# A nanobody interface with a DUF2203 family protein

The starting design is a nanobody that lays its binding loops across helices and strands of a DUF2203 family protein from Bacillaceae. All structures and binding effects described here come from computation, not measurement.

Target sequence: MFRKYFGLKEANAVLPDVREEMVHLQHLQHEYKTSYHHLQAVKKGRLQEDTTFKEDIFVLESAIDFMEIQALQLLQQLEAAGIYIKSIEKGIVAFPARLDGKSIFLSWKQGEEYISYYYEWSESMEHRRTIGKTDDD

Starting nanobody: QVQLVESGGGLVQAGGSLRLSCAASGIILFLYFVGWYRQAPGKERELVAGIDGDDSETYYADSVKGRFTISRDNAKNTVYLQMNSLKPEDTAVYYCAASVFPGSKNAYWGQGTQVTVSS

Folding the sequences together gives this model.
Amino acid sequence: MFRKYFGLKEANAVLPDVREEMVHLQHLQHEYKTSYHHLQAVKKGRLQEDTTFKEDIFVLESAIDFMEIQALQLLQQLEAAGIYIKSIEKGIVAFPARLDGKSIFLSWKQGEEYISYYYEWSESMEHRRTIGKTDDD
Amino acid sequence: QVQLVESGGGLVQAGGSLRLSCAASGIILFLYFVGWYRQAPGKERELVAGIDGDDSETYYADSVKGRFTISRDNAKNTVYLQMNSLKPEDTAVYYCAASVFPGSKNAYWGQGTQVTVSS
Repeated sequence: MFRKYFGLKEANAVLPDVREEMVHLQHLQHEYKTSYHHLQAVKKGRLQEDTTFKEDIFVLESAIDFMEIQALQLLQQLEAAGIYIKSIEKGIVAFPARLDGKSIFLSWKQGEEYISYYYEWSESMEHRRTIGKTDDD
Repeated sequence: QVQLVESGGGLVQAGGSLRLSCAASGIILFLYFVGWYRQAPGKERELVAGIDGDDSETYYADSVKGRFTISRDNAKNTVYLQMNSLKPEDTAVYYCAASVFPGSKNAYWGQGTQVTVSS
């Protein structure tokens, strides 16, 4: 299922780049939400069907499409590198790894200095565990 | 190649239940917002239920709250929609979609599965 499995040191080495990409995704998400809200307000709250109204909708829809494409491309690039964004809003990233023959995720949440947690593939990050001194991969 | 396949649709009497499944290959569904959408003849496609990638949030349209439940099985890379207390107005083609942003139509889409609720 996963294209790549990370060691802990390897995942921490790419983390600075992943932090920057997360900020970019969060910016796109914010702008997307704002533009989407504006589009809905224009469609619902204004019953003007003149040329300016159609041009405003076209501009908003085009901006929304562009932001969605940018976000999808960025996610696809990260997935191709084996890095998975679990939540843009909460800033959660997962790195596939193996521990004692089990497939796990190394877990990072925005605000944490480095990757210090993991959880099993069938679990959520709420059940994540601290990486101990003997947790090698 | 990404593929989403819906199943579990069919004909059911009002008050009945159906469980829809959306199985994916080529992507990992829990990394995306996964939504169930429906489209009745002559209406726009609407988001009925959705589940966030970190599974901390689920979303339901007001018309289905309390009757429909979205869930997932990460090991099977599958998302489910349990539909209870079905009404004739629930009749539609149901689509599964995986997107970066909740509610986005720039998504990977399934082919759809027909749900028909007879009175």

Numbering runs sequentially along each chain and follows no antibody scheme. In CDR3, Val100 and Phe101 rest against the target's helices, while Ser104 and Asn106 hydrogen-bond to target Glu68. CDR1 reaches target Phe2, Glu79 and Tyr84, and Asp54 of CDR2 pairs with target Lys90. Each step alters the parent sequence, meaning the best design so far.

## CDR2 and its neighbouring loops

The first step combines Gly53Leu, Phe101His and Gly103Lys, and underperforms the parent in silico. No reliable pose emerges. In the parent, the glycines only graze target Lys86 and Tyr32, whereas Phe101 nestles among target Leu28, Gln29, Tyr32, Glu68, Ala71 and Ile88. A smaller, polar histidine may fill that site poorly, although any of the changes could be responsible.

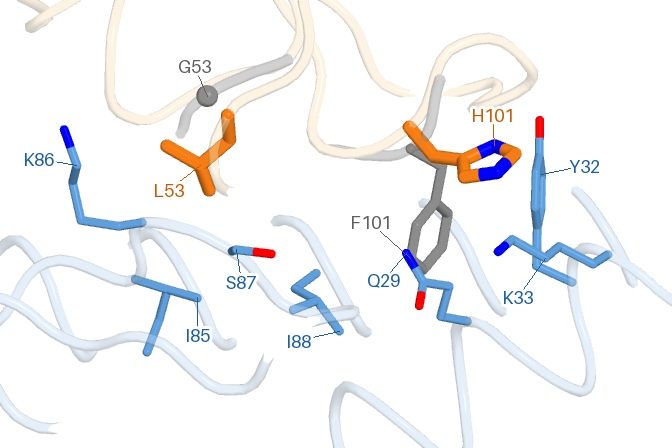
Phe101His and Gly53Leu, overlaid on the parent's pose near target Gln29, Tyr32, Lys86 and Ile88, with old side chains gray, new ones orange and target residues blue. Throughout, dashed lines are the polar contacts of just the one model drawn; the discussion ignores those that don't recur across predictions.

Ser56Gln, in CDR2, performs on a par with the parent in silico and is not kept. The serine brushes target Lys90, and the glutamine finds no lasting partner. Binder Asp54 loses its salt bridge to Lys90 while binder Tyr108 settles against target Gln76, with no evident net effect.

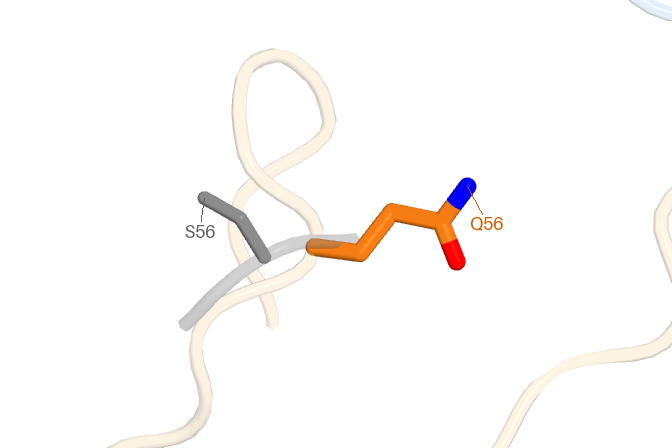
Ser56Gln, with the old binder overlaid on the new pose and no target residue near enough to draw.

With Ile28Phe, Gly53Ile and Ala107Gly together, the design outperforms the parent by a wide margin in silico and replaces it. Phe28 gives up isoleucine's contact with target Met1 but keeps Phe2 and Tyr84, natural partners for an aromatic ring. Ile53 now leans on target Lys86, which binder Phe30 releases. Gly107 lightly touches target Leu72, where alanine had no stable contact, and binder Asn106 gains target Ile69. A closer fit is plausible, but the credit cannot be divided.

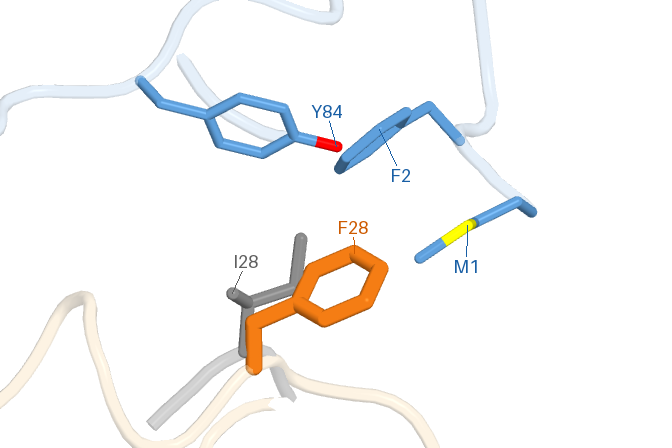
Ile28Phe beside target Met1, Phe2 and Tyr84.

Next come Ile27Leu, Phe30Tyr and Tyr108Asn, which underperform severely in silico and are discarded. The variant cannot be placed with confidence. In the parent, Ile27 skims target Glu79, Phe30 lies against target Phe105, and Tyr108 hydrogen-bonds to target Gln76. Asparagine may be too short for that bond, or the new hydroxyl at position 30 may suit its nonpolar neighbour badly.

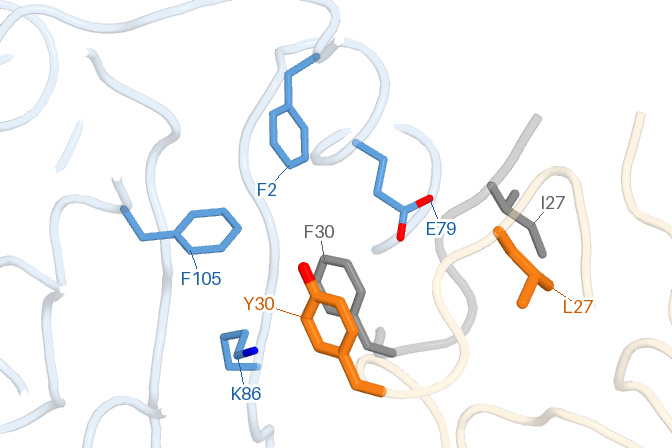
Phe30Tyr and Ile27Leu near target Phe2, Glu79, Lys86 and Phe105.

## CDR3 along the target's helices

Ser104Ala outperforms the parent in silico and is carried forward. Alanine still rests on target Glu68 but cannot make serine's hydrogen bond to it. Instead, the backbone of binder Lys105 and Asn106 bonds to Glu68, and binder Tyr108 gains contact with target Leu72. Removing the hydroxyl apparently frees the carboxylate to engage the loop's main chain, so giving up a hydrogen bond can pay.

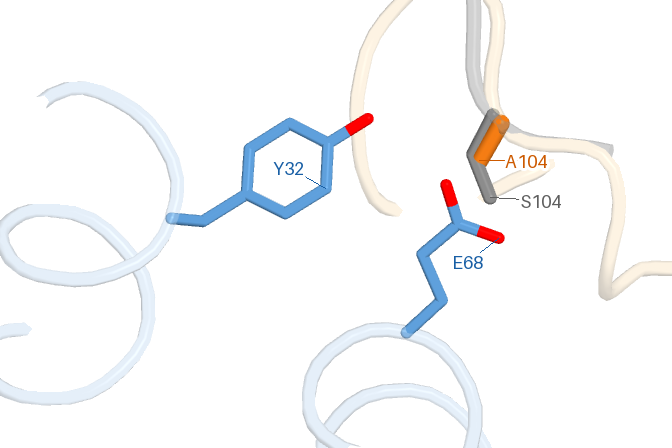
Ser104Ala with target Tyr32 and Glu68.

The combination of Asp55Tyr, Val100Met and Gly107Leu underperforms heavily in silico, so the parent stands. Its pose is too uncertain to read. Tyrosine removes the charge with which Asp55 pairs with target Lys90 in this parent. Methionine lengthens the side chain seated on target Ala71, Leu72 and Leu75, and leucine adds bulk where glycine approaches Leu72. Lost charge pairing and crowding are both possible causes.

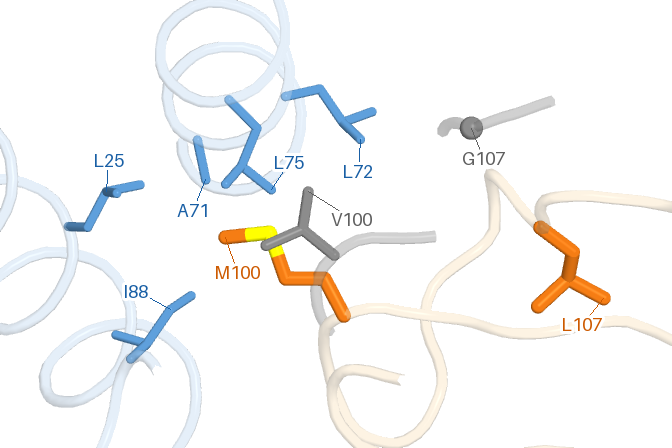
Val100Met and Gly107Leu near target Ala71, Leu72 and Leu75.

A step introducing Tyr32Val, Asn106Glu and Gly107Ile also underperforms by a large margin in silico and is dropped. Again there is no dependable pose. Valine cannot reproduce binder Tyr32's hydrogen bond to target Glu79. Glutamate puts negative charge where Asn106 bonds to target Asp65 and Glu68, inviting repulsion. Position 107 again receives a bulky residue, though its effect is not isolated.

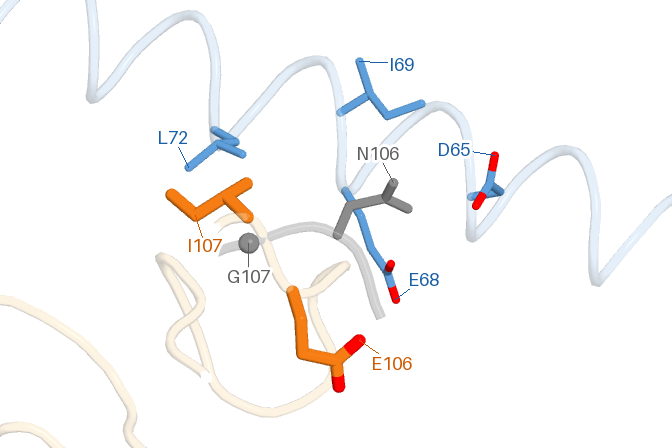
Asn106Glu and Gly107Ile, overlaid on the parent's pose beside target Asp65, Glu68, Ile69 and Leu72.

## CDR1 between helix and strands

Made alone, Tyr32Leu underperforms in silico and is set aside. The binder's tyrosine lies across target Leu75 and Glu79 and hydrogen-bonds to the latter, whereas leucine scarcely reaches Leu75. Binder Leu31 picks up target Lys86, but binder Phe30 loses target Phe105. The position seems to need both the ring's reach and its polar tip.

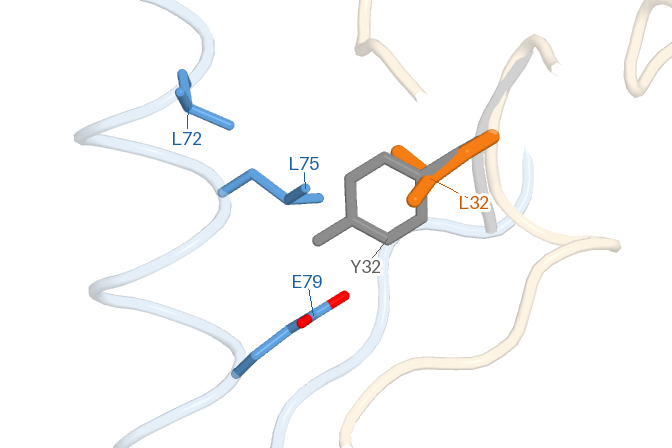
Tyr32Leu with target Leu72, Leu75 and Glu79.

The neighbouring change, Leu31Ser, outperforms the parent in silico and takes its place. Leucine's contact with target Tyr84 gives way to a hydrogen bond from serine to the backbone of target Ile85. Binder Phe30 also gains target Phe2 and Tyr84. The small polar residue probably anchors the loop to the strand while leaving the adjacent ring room to settle.

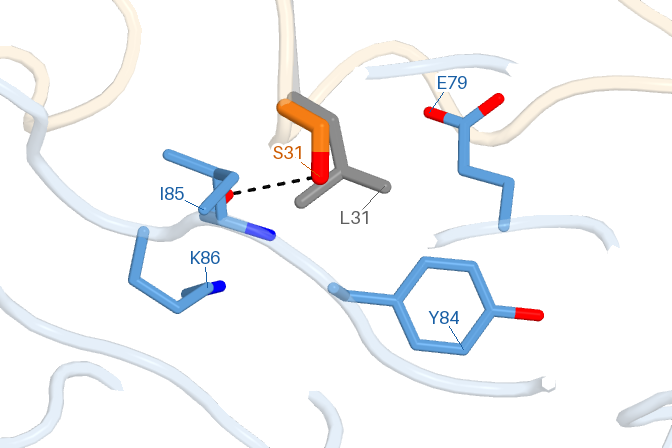
Leu31Ser among target Glu79, Tyr84, Ile85 and Lys86.

When Phe30Trp, Ile53Ser and Ala104Ile are combined, the variant underperforms in silico and is not retained. Trp30 keeps target Phe2, Lys86, Phe105 and Trp121 but loses Tyr84. Ser53 trades isoleucine's packing on target Lys86 and Ser87 for a hydrogen bond to the Lys86 backbone. Ile104 leaves target Glu68, and the backbone bonds from binder Lys105 and Asn106 disappear, although binder Pro102 gains one to target Tyr32. Isoleucine may be too large for this turn, but the other changes could share the cost.

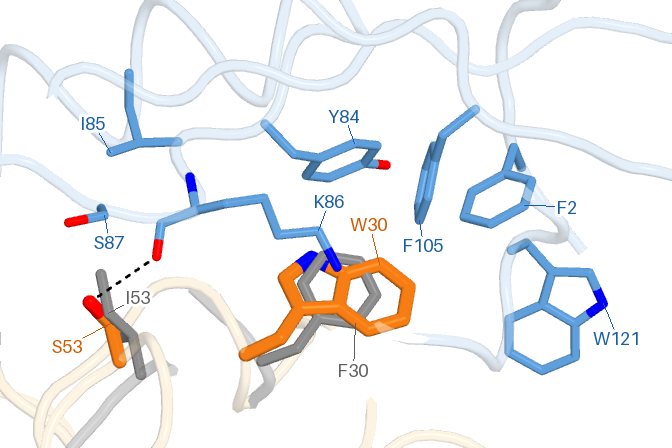
Phe30Trp and Ile53Ser near target Phe2, Tyr84, Lys86, Phe105 and Trp121.

Phe28Met is level with the parent in silico, and phenylalanine stays. Methionine covers the same target residues, Phe2 and Tyr84, and the backbone of binder Gly26 gains a hydrogen bond to target Arg3. A flexible nonpolar chain appears to serve as well as a ring.

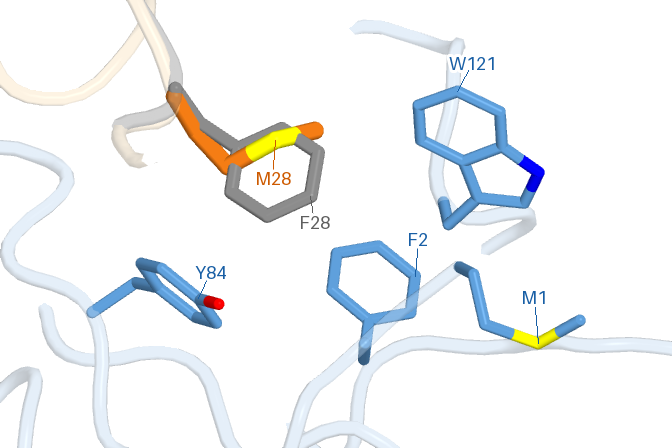
Phe28Met with target Met1, Phe2, Tyr84 and Trp121.

At the same position, Phe28Tyr matches the parent in silico without displacing it. Tyrosine preserves the packing on target Phe2 and Tyr84 and hydrogen-bonds to the backbone of target Met1, while binder Asp54 gains a salt bridge to target Lys86. The contacts do not explain why these additions bring no advantage.

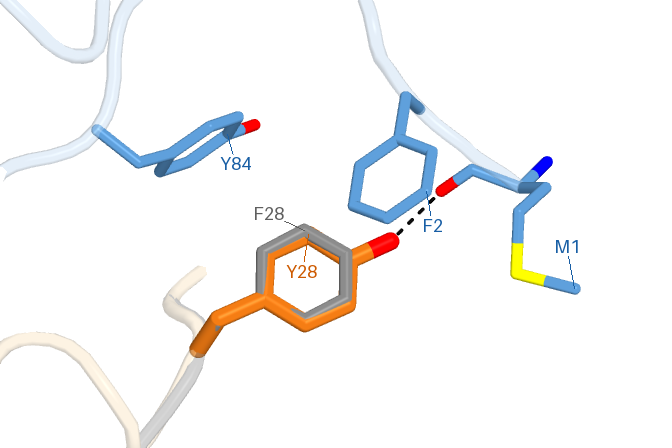
Phe28Tyr next to target Met1, Phe2 and Tyr84.

Taken together, Phe28Arg, Phe30Tyr and Lys105His underperform in silico, leaving the parent in place. Arg28 retains target Phe2 and Tyr84 and bonds to the Met1 backbone, and His105 keeps the main-chain bond to target Glu68. Tyr30, however, holds only target Tyr84 and Lys86, losing Phe2, Phe105 and Trp121. This retreat from the aromatic cluster is the likeliest cause, though it is not tested separately.

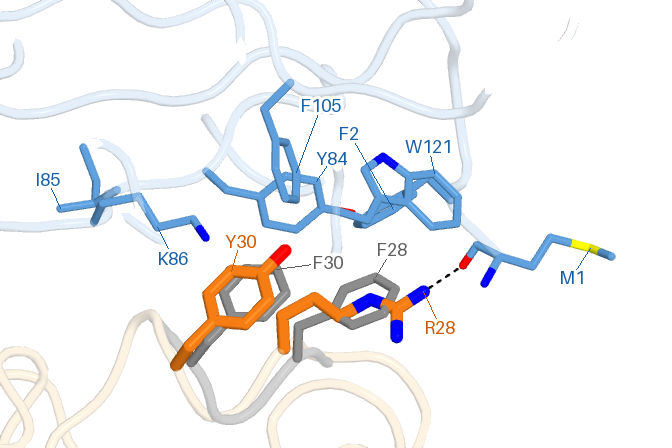
Phe30Tyr and Phe28Arg near target Met1, Phe2, Tyr84, Phe105 and Trp121.

## The CDR3 turn and its flanks

Pro102Lys makes no appreciable difference in silico and is not adopted. Proline and lysine alike only brush target Tyr32, which suggests that this side chain contributes little to the interface.

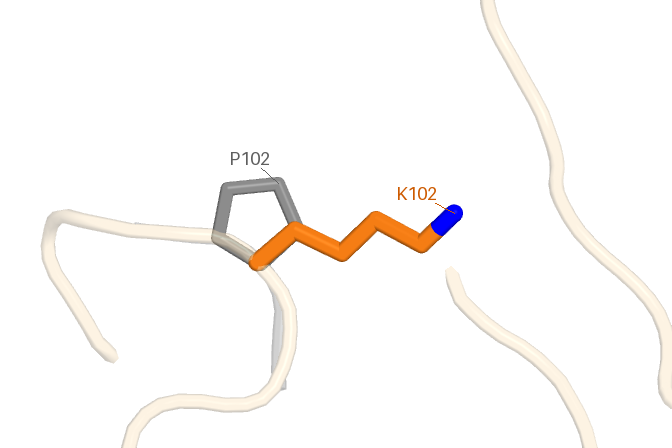
Pro102Lys, with no target residue within drawing distance.

Lys105Thr likewise performs about as well as the parent in silico, and lysine remains. The hydrogen bond to target Glu68 persists, as expected for a bond made by the main chain. Binder Phe30 loses target Phe2 without obvious cost.

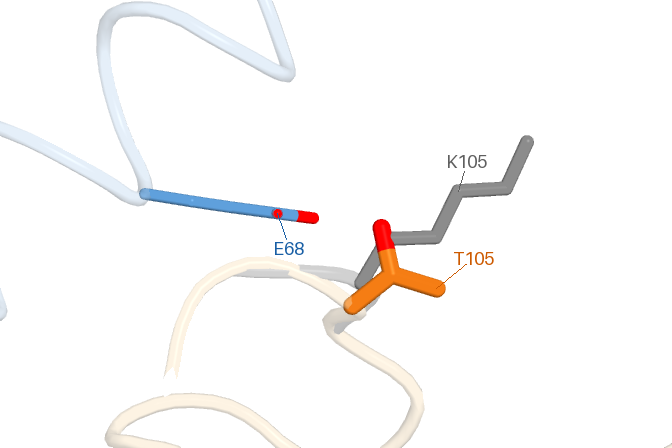
Lys105Thr beside target Glu68.

For Asn106Arg, the in silico result is a tie, and the parent is kept. Arginine replaces asparagine's side-chain hydrogen bonds to target Asp65 and Glu68 with a salt bridge to Asp65. The backbone bond to Glu68 and the packing on Glu68 and Ile69 survive. Positive charge suits this acidic patch, but seemingly only makes up for the bonds it displaces.

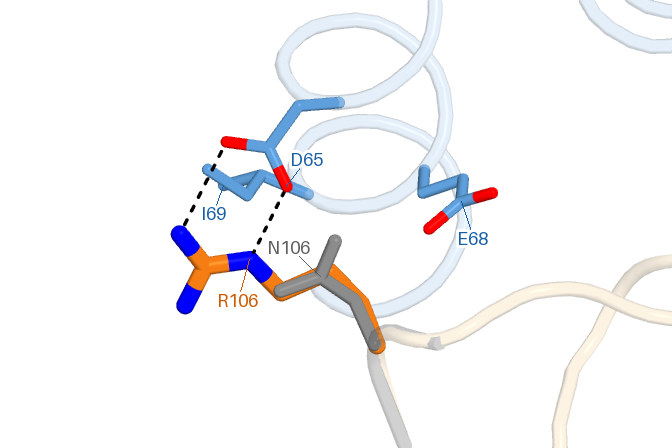
Asn106Arg with target Asp65, Glu68 and Ile69.

Val100Phe, Phe101Val and Asn106Tyr jointly underperform by a wide margin in silico and are rejected. Phe100 keeps target Ala71 and Leu75 and reaches Gln29 and Ile88, but loses Leu72, as does binder Tyr108. Val101 retains only target Tyr32, abandoning Leu28, Gln29, Glu68 and Ala71. Tyr106 rests on the acidic patch without asparagine's side-chain bonds. New contacts from binder Ile27 and Phe28 to target Glu79, and from binder Lys105 to target Asp65, do not compensate. Moving the ring along the loop probably fills the site less well, although the change at 106 may also contribute.

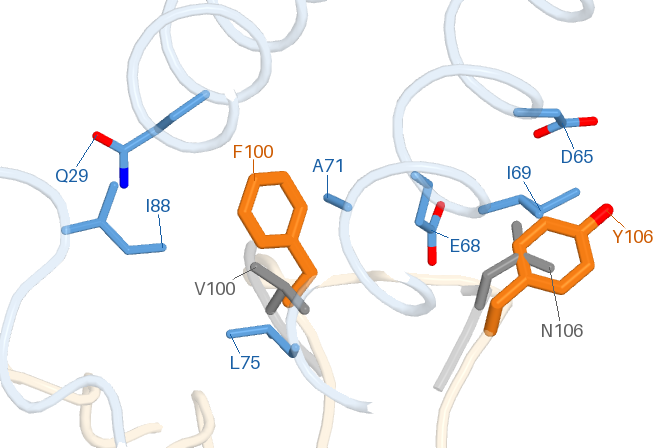
Val100Phe and Asn106Tyr among target Gln29, Asp65, Glu68, Ala71, Leu75 and Ile88.

## The interface as a whole

The best design carries Ile28Phe, Leu31Ser, Gly53Ile, Ser104Ala and Ala107Gly. It far outperforms the starting nanobody in silico, and its interface is predicted with confidence.

Final nanobody: QVQLVESGGGLVQAGGSLRLSCAASGIFLFSYFVGWYRQAPGKERELVAGIDIDDSETYYADSVKGRFTISRDNAKNTVYLQMNSLKPEDTAVYYCAASVFPGAKNGYWGQGTQVTVSS

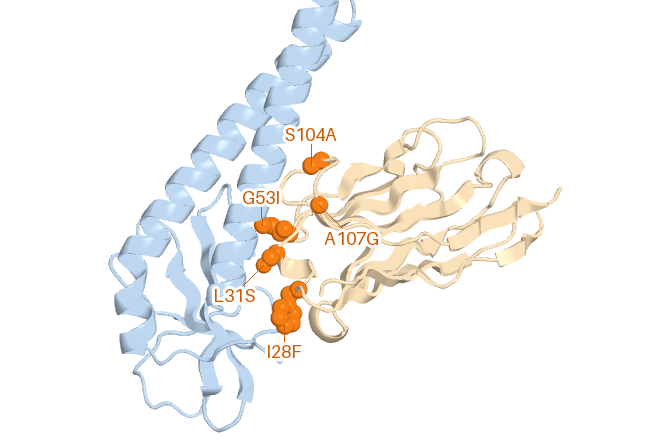
The final complex, with the target pale blue, the binder pale orange and side chains that differ from the start as orange spheres.

On the target's helices, the predictions favor a compact nonpolar residue at binder position 100 against Ala71, Leu72 and Leu75, with phenylalanine at 101 beside Leu28 and Tyr32. Target Glu68 is best served by the CDR3 backbone, with alanine at 104. Asparagine or arginine at 106 suits target Asp65, and tyrosines at binder positions 32 and 108 supply hydrogen bonds to target Glu79 and Gln76.

On the strand side, they favor phenylalanine at binder position 30 within the target's aromatic cluster, and serine at 31 for the backbone of target Ile85. Phenylalanine, tyrosine or methionine at 28 covers target Phe2 and Tyr84. Isoleucine at 53 rests on target Lys86, and aspartate at 54 pairs with target Lys90. Binder positions 56, 102 and 105 tolerate the single changes tried.

The clearest change to avoid is trading binder Tyr32 for a shorter aliphatic residue. With less certainty, since these appear only in combinations, the predictions also disfavor replacing binder Phe30 or Phe101, adding bulk at 100, 104 or 107, and placing an acidic residue at 106 opposite target Asp65 and Glu68.